Scientist: The target is a DUF2442 domain-containing protein from Pseudomonadota: MHTHANAEEDRTPEIIPPITPSAPWRVREVEPRPQFRLWVRFNDGTEGDVDMAGLVRSSGAGVFAALRDEMLFRQVRLECGAVTWPGDLDLAPDAMYEAIKVHGEWVVE

The starting binder is a nanobody, numbered sequentially along its chain: QVQLVESGGGLVQPGRSLRLSCAASGYDISRRTVAWYRQAPGKQRELVASIYAGDEPGYADSVKGRFTISRDNGKNTVYLQMNSLKPEDTAVYYCNVPARDYWGQGTQVTVSS

Backbone model:
């Protein structure tokens, strides 16, 4: 049974590629904020905001329309360096990284 | 080393109140979102309440109006005040800090006549 305590028993051994730096576009921290915004920090220390309000509220939201339920939005977590919600909704970390690297934020449309 | 320690659970009769605490050590949660989840036997874990860093709370519909989440930044602690408890509130309650995916070990709440 998976436990939510700090004692984690199913961790795999850390396997690091020999010389390849950690993928800088992997997300290390995510913080949900009001109005469908996130703050993120990547492996390389880059940080910035993600503004999802336009996507979530649009008629073209697709599967992301579920996040209009703010209580679902608040359940954001990290999985394998990607921002993820229940139901396997996730954001591409490389697209996020590029937008934040260039503009300091990613306004998702 | 980071620990989140939940406390305040217990056995109570329907209609009574409990106050849960989530005390963090090794990590400052005063500027972080903190969430309370619960899991009843045989059911999926569900979000009950969360409080953003700016203190804006959010609640599941099933607890809205009965539960209040709050924080005491001086004690690095987040609380869940649970009023008008019902048998369906019976679960293990966990606190969570999403930014680093920290979890406590949980505290049992049992509401039974």
């Amino acid at each position: 049974m998976h436990t939510h305590a700090n004692a984690e028993e199913d961790r795999t051994p850390e396997i690091i590629p020999p010389i390849t730096p950690s993928a800088p576009w992997r997300v290390r921290e995510v913080e949900p904020r009001p109005q469908f915004r996130l703050w993120v920090r990547f492996n390389d220390g880059t940080e910035g905001d993600v503004d999802m309000a336009g996507l979530v509220r649009s008629s073209g939201a697709g599967v992301f329309a579920a996040l209009r339920d703010e209580m679902l939005f608040r359940q954001v977590r990290l999985e394998c360096g990607a921002v993820t919600w229940p139901g396997d909704l996730d954001l591409a970390p490389d697209a996020m990284y590029e937008a934040i690297k260039v503009h300091g934020e990613w306004v998702v449309e | 080393q980071v620990q989140l320690v939940e406390s305040g659970g217990g056995l109570v009769q329907p209609g009574r109140s409990l106050r849960l605490s989530c005390a963090a050590s090794g990590y400052d949660i005063s500027r972080r979102t903190v969430a309370w989840y619960r899991q009843a036997p045989g059911k999926q874990r569900e979000l009950v309440a969360s409080i953003y860093a700016g203190d804006e709370p959010g609640y599941a519909d099933s607890v809205k109006g009965r539960f209040t989440i709050s924080r005491d930044n001086g004690k690095n602690t987040v609380y869940l005040q649970m009023n008008s408890l019902k048998p369906e509130d019976t679960a293990v309650y966990y606190c969570n800090v999403p930014a680093r995916d920290y979890w406590g070990q949980g505290t049992q709440v049992t509401v039974s006549s």

All structures and outcomes here come from computation, not from experiment.

What does Asp28→Thr do in the binder's CDR1?

Colleague: Asp28 has no lasting contact with the target. The mutation is predicted to impair binding severely, leaving no reliable pose. The contacts don't explain why, and the starting design remains the parent sequence.

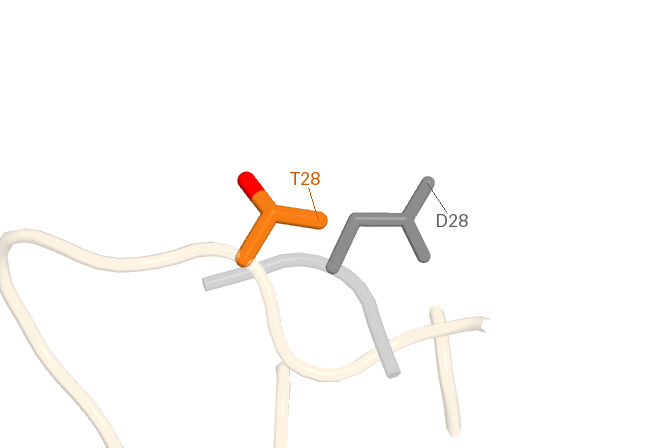
Asp28→Thr, with the old side chain gray and the new one orange; target residues, blue in close-ups, are too distant to appear here. Only one of the repeated predictions is pictured each time, with dashes for its possible hydrogen bonds; some don't hold up in repeat predictions, and the text doesn't count them.

Scientist: What about Arg32→His in CDR1, with Ser50→Arg and Tyr59→Ile in CDR2?

Colleague: Arg32 forms a salt bridge with target Glu29 and lies near the like-charged Arg41. Ser50 hydrogen-bonds to target Arg74, and Tyr59 grazes target Met71. The combination is predicted to be very harmful, and no dependable complex emerges. An arginine at position 50 might repel Arg74, but the blame can't be assigned to one mutation.

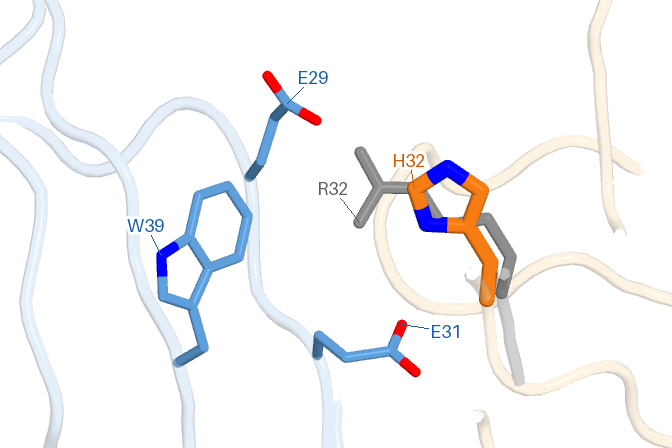
Arg32→His, laid onto the parent's pose, with target Glu29, Glu31 and Trp39.

Scientist: How does Tyr52→Glu fare in CDR2?

Colleague: Tyr52 rests against target Pro32, Arg33, Pro34 and Arg74, and hydrogen-bonds to Glu70. Glutamate is predicted to impair binding greatly, with no convincing pose. It probably gives up the ring's broad packing surface while bringing a negative charge near Glu70.

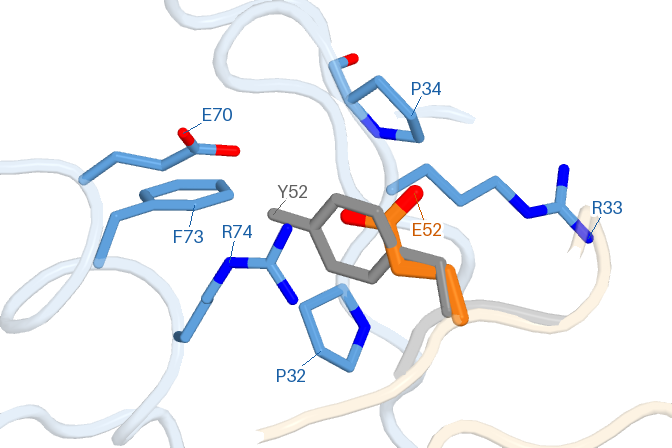
Tyr52→Glu, laid onto the parent's pose, with target Pro32, Arg33, Pro34, Glu70, Phe73 and Arg74.

Scientist: And Tyr59→Ser by itself?

Colleague: Tyr59 only brushes Met71, on a target helix. Serine is predicted to be harmful, and the binder's placement becomes uncertain. So light a contact hardly explains this, though the ring may support the binder's own structure.

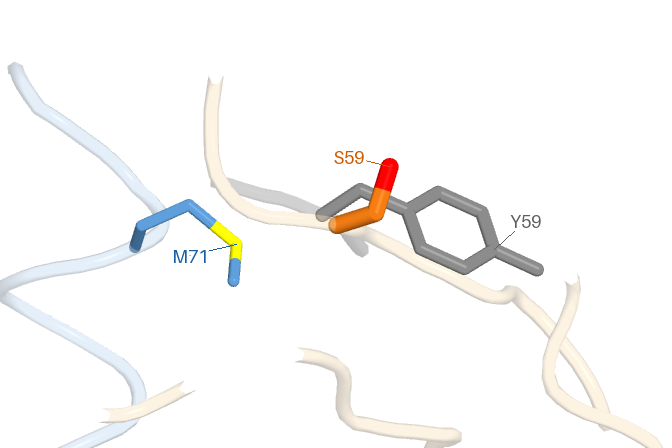
Tyr59→Ser beside target Met71.

Scientist: Suppose Asp28→Thr comes with Arg32→Phe and, in CDR2, Gly58→Leu?

Colleague: Asp28 has no regular partner, Arg32 pairs with target Glu29, and Gly58 just reaches target Met71 and Arg74. This variant is predicted to improve binding and becomes the parent sequence.

Phe32 now lies against target Glu31, and Leu58 against target Glu70, Met71 and Arg74, while Thr28 stays out of steady contact. Binder Arg100 gains a salt bridge to Glu29. Binder Glu56 loses its packing with target Pro34, and binder Pro57 its backbone hydrogen bond to Arg74. Leucine plausibly fills space beside the helix, but no variant isolates the source of the gain. Thr28 is predicted to be very harmful alone, so context evidently matters.

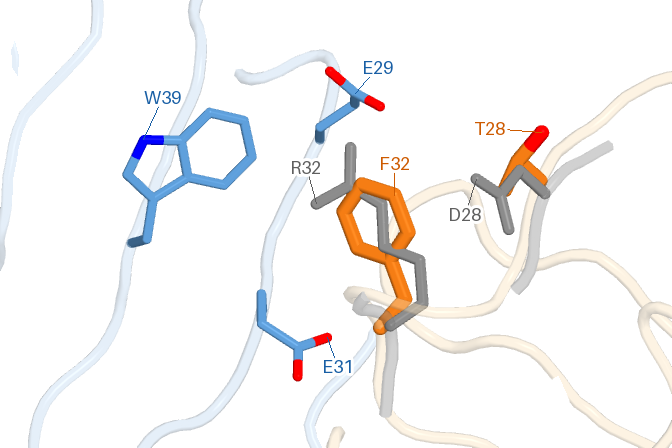
Arg32→Phe and Asp28→Thr, with target Glu29, Glu31 and Trp39.

Scientist: What happens with Ser50→Asn?

Colleague: Ser50 packs against target Arg74 and hydrogen-bonds to it, partly through the backbone. Asparagine is predicted to be harmless but no real help, so serine stays. It makes the same contacts, suggesting that another small, neutral, polar residue can do this job.

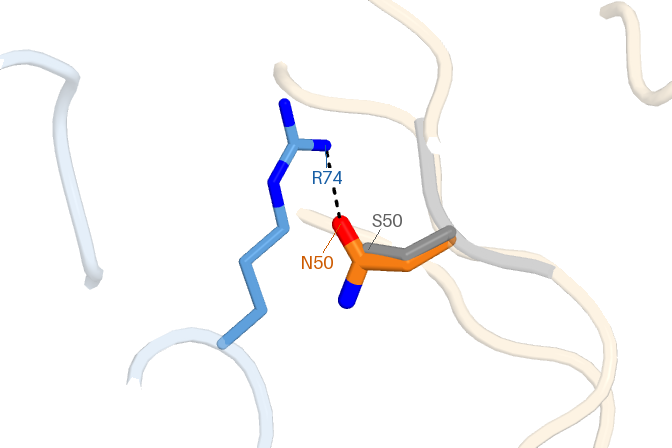
Ser50→Asn beside target Arg74.

Scientist: And Tyr27→Met in CDR1?

Colleague: In this parent sequence, Tyr27 hydrogen-bonds to Glu29 on a target strand. The mutation is predicted to impair binding. Met27 finds no stable contact and binder Phe32 loses its packing against target Glu31, although binder Tyr52 gains a hydrogen bond to target Arg74. The likely cost is the hydroxyl, a donor that methionine can't replace.

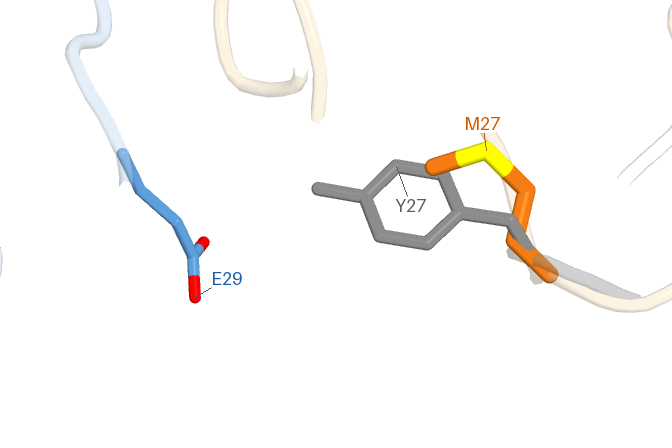
Tyr27→Met beside target Glu29.

Scientist: What does Pro57→Leu do in CDR2?

Colleague: Pro57 makes only glancing contact with target Arg74. Leucine is predicted to be highly harmful, with no trustworthy pose. Proline's rigidity may shape the segment that presents binder Tyr52 and Leu58, but the contact itself offers little explanation.

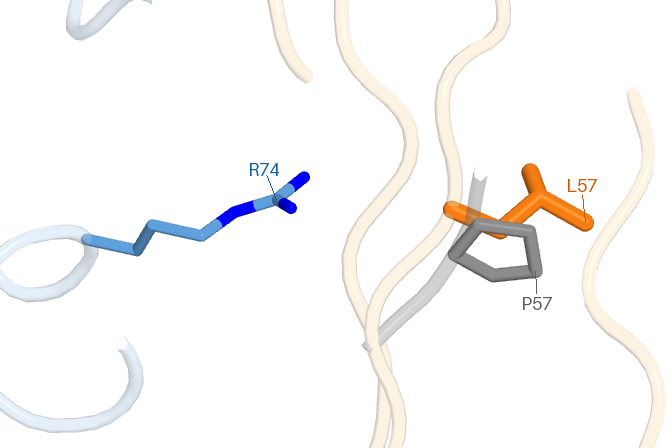
Pro57→Leu beside target Arg74.

Scientist: How about Tyr27→Asn, Ser50→Glu and Tyr52→Met together?

Colleague: Tyr27 hydrogen-bonds to target Glu29 and Ser50 to target Arg74, while Tyr52 covers target Pro32, Arg33, Pro34 and Arg74. Together the mutations are predicted to impair binding sharply, and the complex is poorly defined. Glutamate could in principle pair with Arg74, but disturbing three contact sites probably outweighs any such benefit. Their separate effects are unknown.

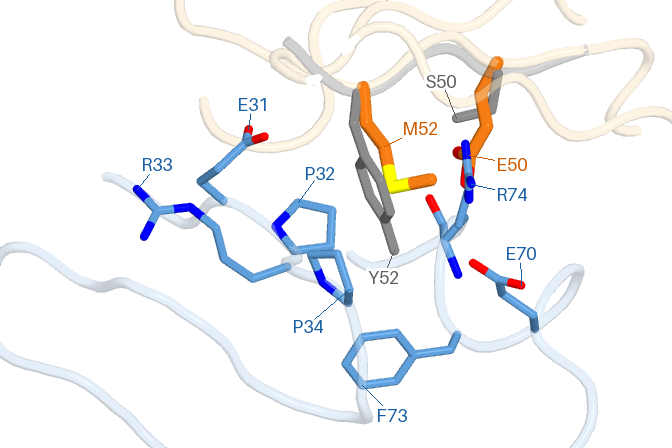
Tyr52→Met and Ser50→Glu, laid onto the parent's pose, with target residues including Pro32, Pro34, Glu70 and Arg74.

Scientist: What about Ile51→Leu in CDR2?

Colleague: Ile51 lightly touches target Arg74. The swap is predicted to be helpful and joins the parent sequence. Leu51 touches Arg74 just as lightly, so the contacts don't account for the gain. Its different branching might settle the neighboring Ser50 and Tyr52.

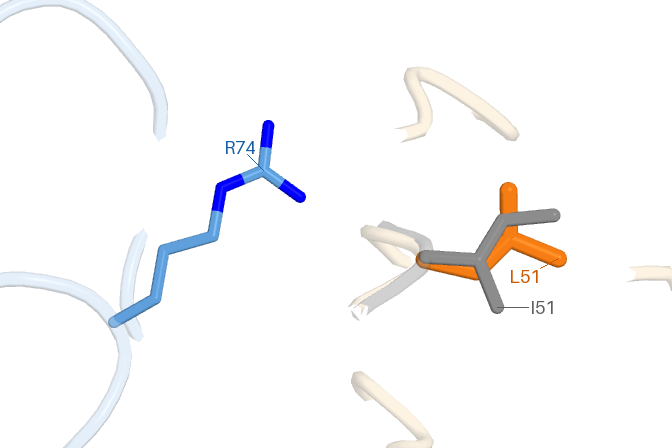
Ile51→Leu beside target Arg74.

Scientist: And Leu58→Asp?

Colleague: Leu58 nestles against target Glu70, Met71 and Arg74. Aspartate is predicted to be very harmful, and no reliable pose remains. It offers less nonpolar surface to the helix and may repel Glu70.

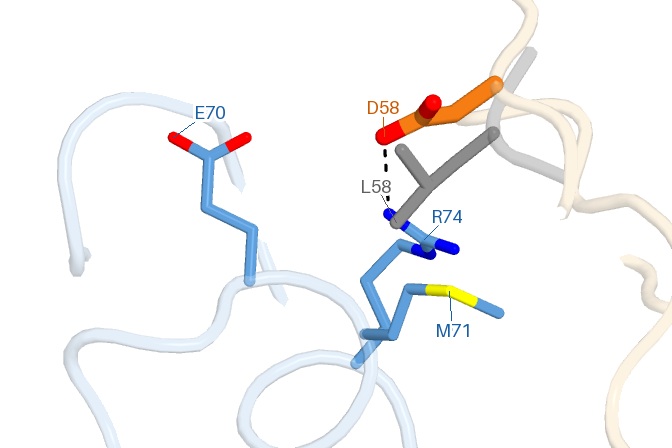
Leu58→Asp with target Glu70, Met71 and Arg74.

Scientist: What does the uncharged counterpart, Leu58→Asn, do?

Colleague: It replaces the same leucine on the same three helix residues. It too is predicted to impair binding severely, again without a credible pose. Charge alone therefore can't explain both variants, and the loss of hydrophobic packing is the likelier common cause.

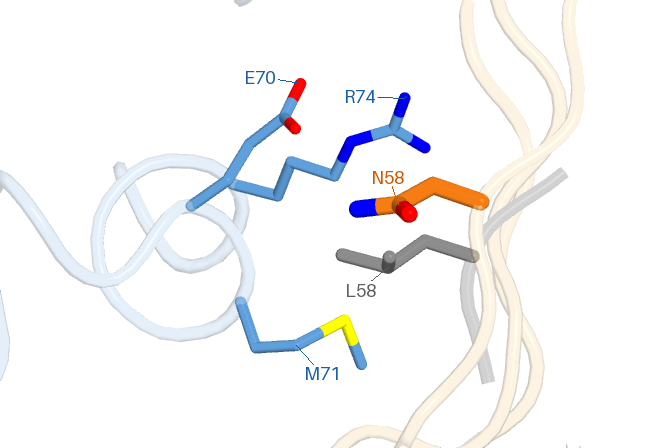
Leu58→Asn with target Glu70, Met71 and Arg74.

Scientist: How does Tyr27→Lys turn out?

Colleague: Tyr27 still hydrogen-bonds to target Glu29. Lysine is predicted to be strongly harmful. Despite its complementary charge, it holds no steady contact with the target. Taken with methionine, this suggests that the site needs the donor positioned as tyrosine's rigid ring positions it.

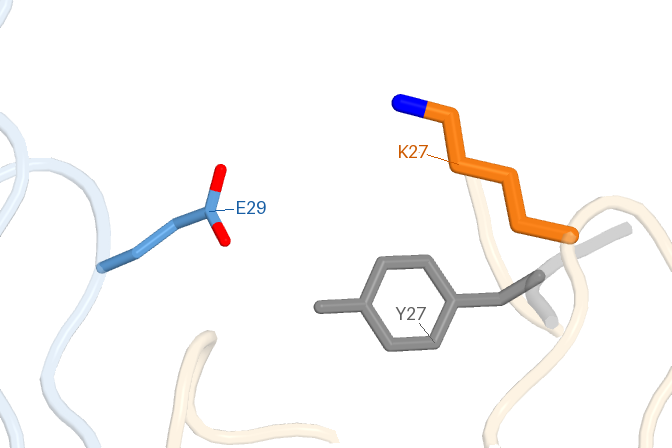
Tyr27→Lys beside target Glu29.

Scientist: And Ser50→Pro?

Colleague: Ser50 has its hydrogen bonds and packing with target Arg74. Proline is predicted to impair binding greatly, leaving the pose unresolved. Unlike serine or asparagine, it has neither a polar side chain nor a backbone NH, and it may distort the local backbone.

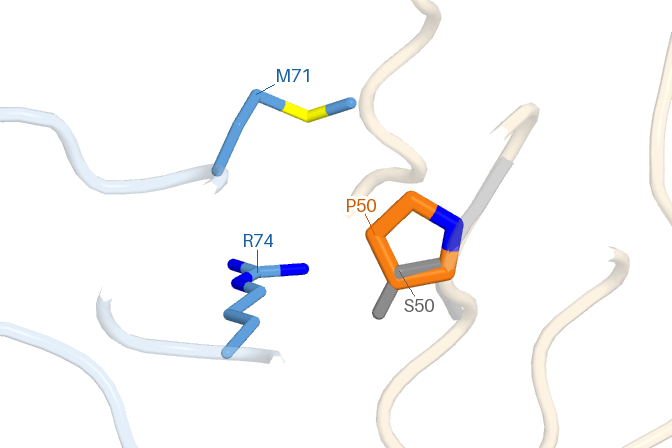
Ser50→Pro with target Met71 and Arg74.

Scientist: What if Phe32→Lys and Tyr52→Leu come with Pro98→Met in CDR3?

Colleague: In this parent sequence, Phe32 skims target Glu29, Glu31 and Trp39, and Pro98 skims target Val30 and Val76. Tyr52 packs against target Pro32 through Pro34 and Arg74, and hydrogen-bonds to Glu70. The set is predicted to be very harmful, with no dependable complex. Every variant that replaces Tyr52 fares this badly, which casts suspicion on losing the ring, though the other two mutations may contribute.

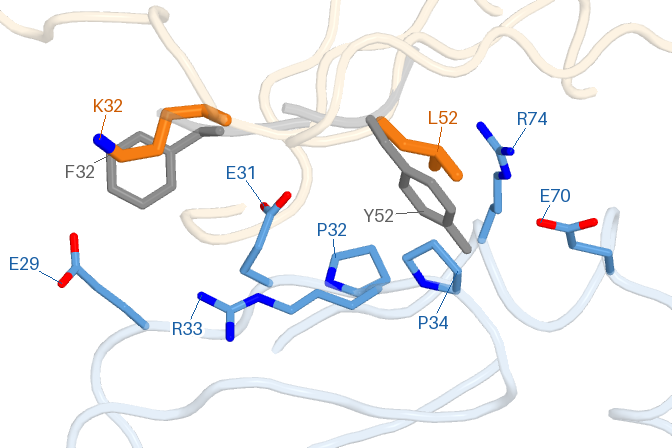
Tyr52→Leu and Phe32→Lys, laid onto the parent's pose, with target residues including Glu29, Glu31, Pro32, Pro34, Glu70 and Arg74.

Scientist: What about Asp55→Gly in CDR2?

Colleague: Asp55 makes no persistent contact with the target. Glycine is predicted to improve binding and is carried into the parent sequence. It has no steady contact either, so the cause is unclear. It might ease a turn in the loop, or removing a negative charge might suit a site with several glutamates.

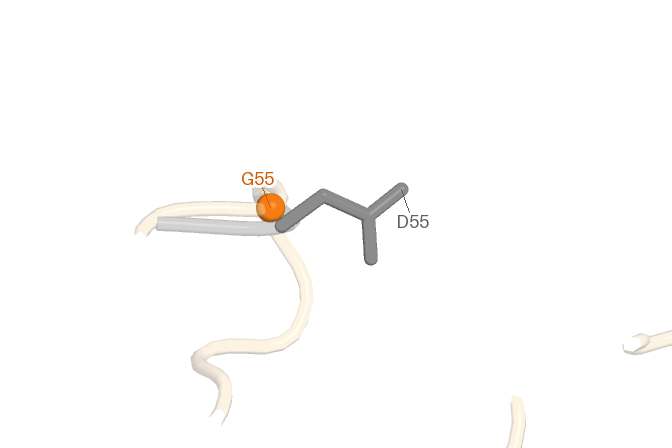
Asp55→Gly, with the old binder laid onto the new pose and no target residue near enough to draw.

Scientist: And Ala99→Gln in CDR3?

Colleague: Ala99 shares a backbone-to-backbone hydrogen bond with target Val30. The mutation is predicted to be harmful, so alanine stays. Gln99 keeps that bond and adds packing and a hydrogen bond with target Glu29, but binder Tyr27 loses its own bond to Glu29. The two side chains seem to compete, so an added contact need not be a net gain.

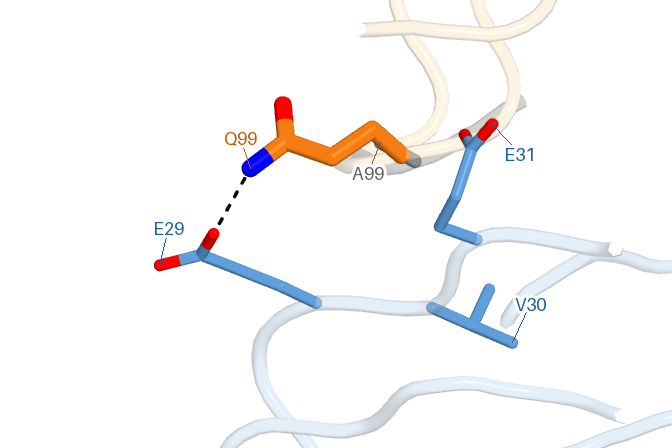
Ala99→Gln with target Glu29, Val30 and Glu31.

Scientist: Which design comes out best overall?

Colleague: The one carrying Asp28→Thr, Arg32→Phe, Ile51→Leu, Asp55→Gly and Gly58→Leu. Together these are predicted to improve binding greatly over the start, with a confidently modelled interface. Its sequence is: QVQLVESGGGLVQPGRSLRLSCAASGYTISRFTVAWYRQAPGKQRELVASLYAGGEPLYADSVKGRFTISRDNGKNTVYLQMNSLKPEDTAVYYCNVPARDYWGQGTQVTVSS

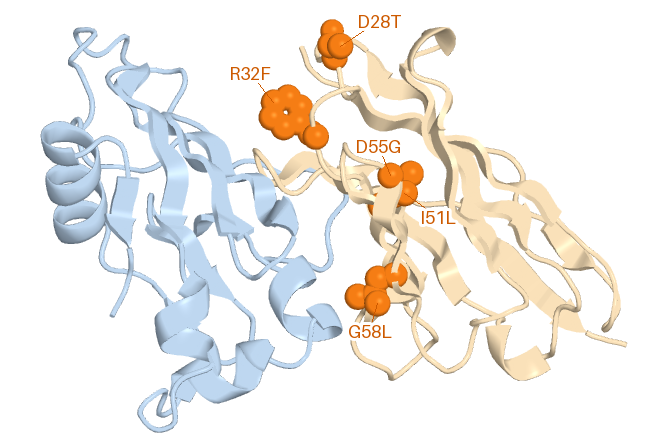
The whole final complex, with the target pale blue, the binder pale orange and the side chains that differ from the start as orange spheres.

Scientist: So what does this target want from a binder?

Colleague: The predictions favor a binder that grips both a strand and a helix. Along the strand, they favor tyrosine at binder position 27 to hydrogen-bond with target Glu29, and a small Ala99 whose backbone pairs with target Val30. Binder Phe32 packs against target Glu31, Thr33 hydrogen-bonds to it, and Arg100 rests on Glu29, though none of these three is varied alone.

At the helix, they favor a small, neutral, polar residue at binder position 50 for target Arg74, and a hydrophobic Leu58 against target Glu70, Met71 and Arg74. The aromatic Tyr52 links the two regions, from target Pro32 and Pro34 to Glu70 and Arg74. In the unchanged framework, Tyr37 and Leu47 cover target Gln75, with Leu47 also meeting Met71. Binder Leu51, Gly55 and Pro57 are favored despite little or no contact, perhaps for the shape they give CDR2.

The predictions argue against replacing the binder's Tyr27, Tyr52 or Tyr59, placing proline at 50 or a short polar residue at 58, and adding a side chain at 99 that competes for target Glu29.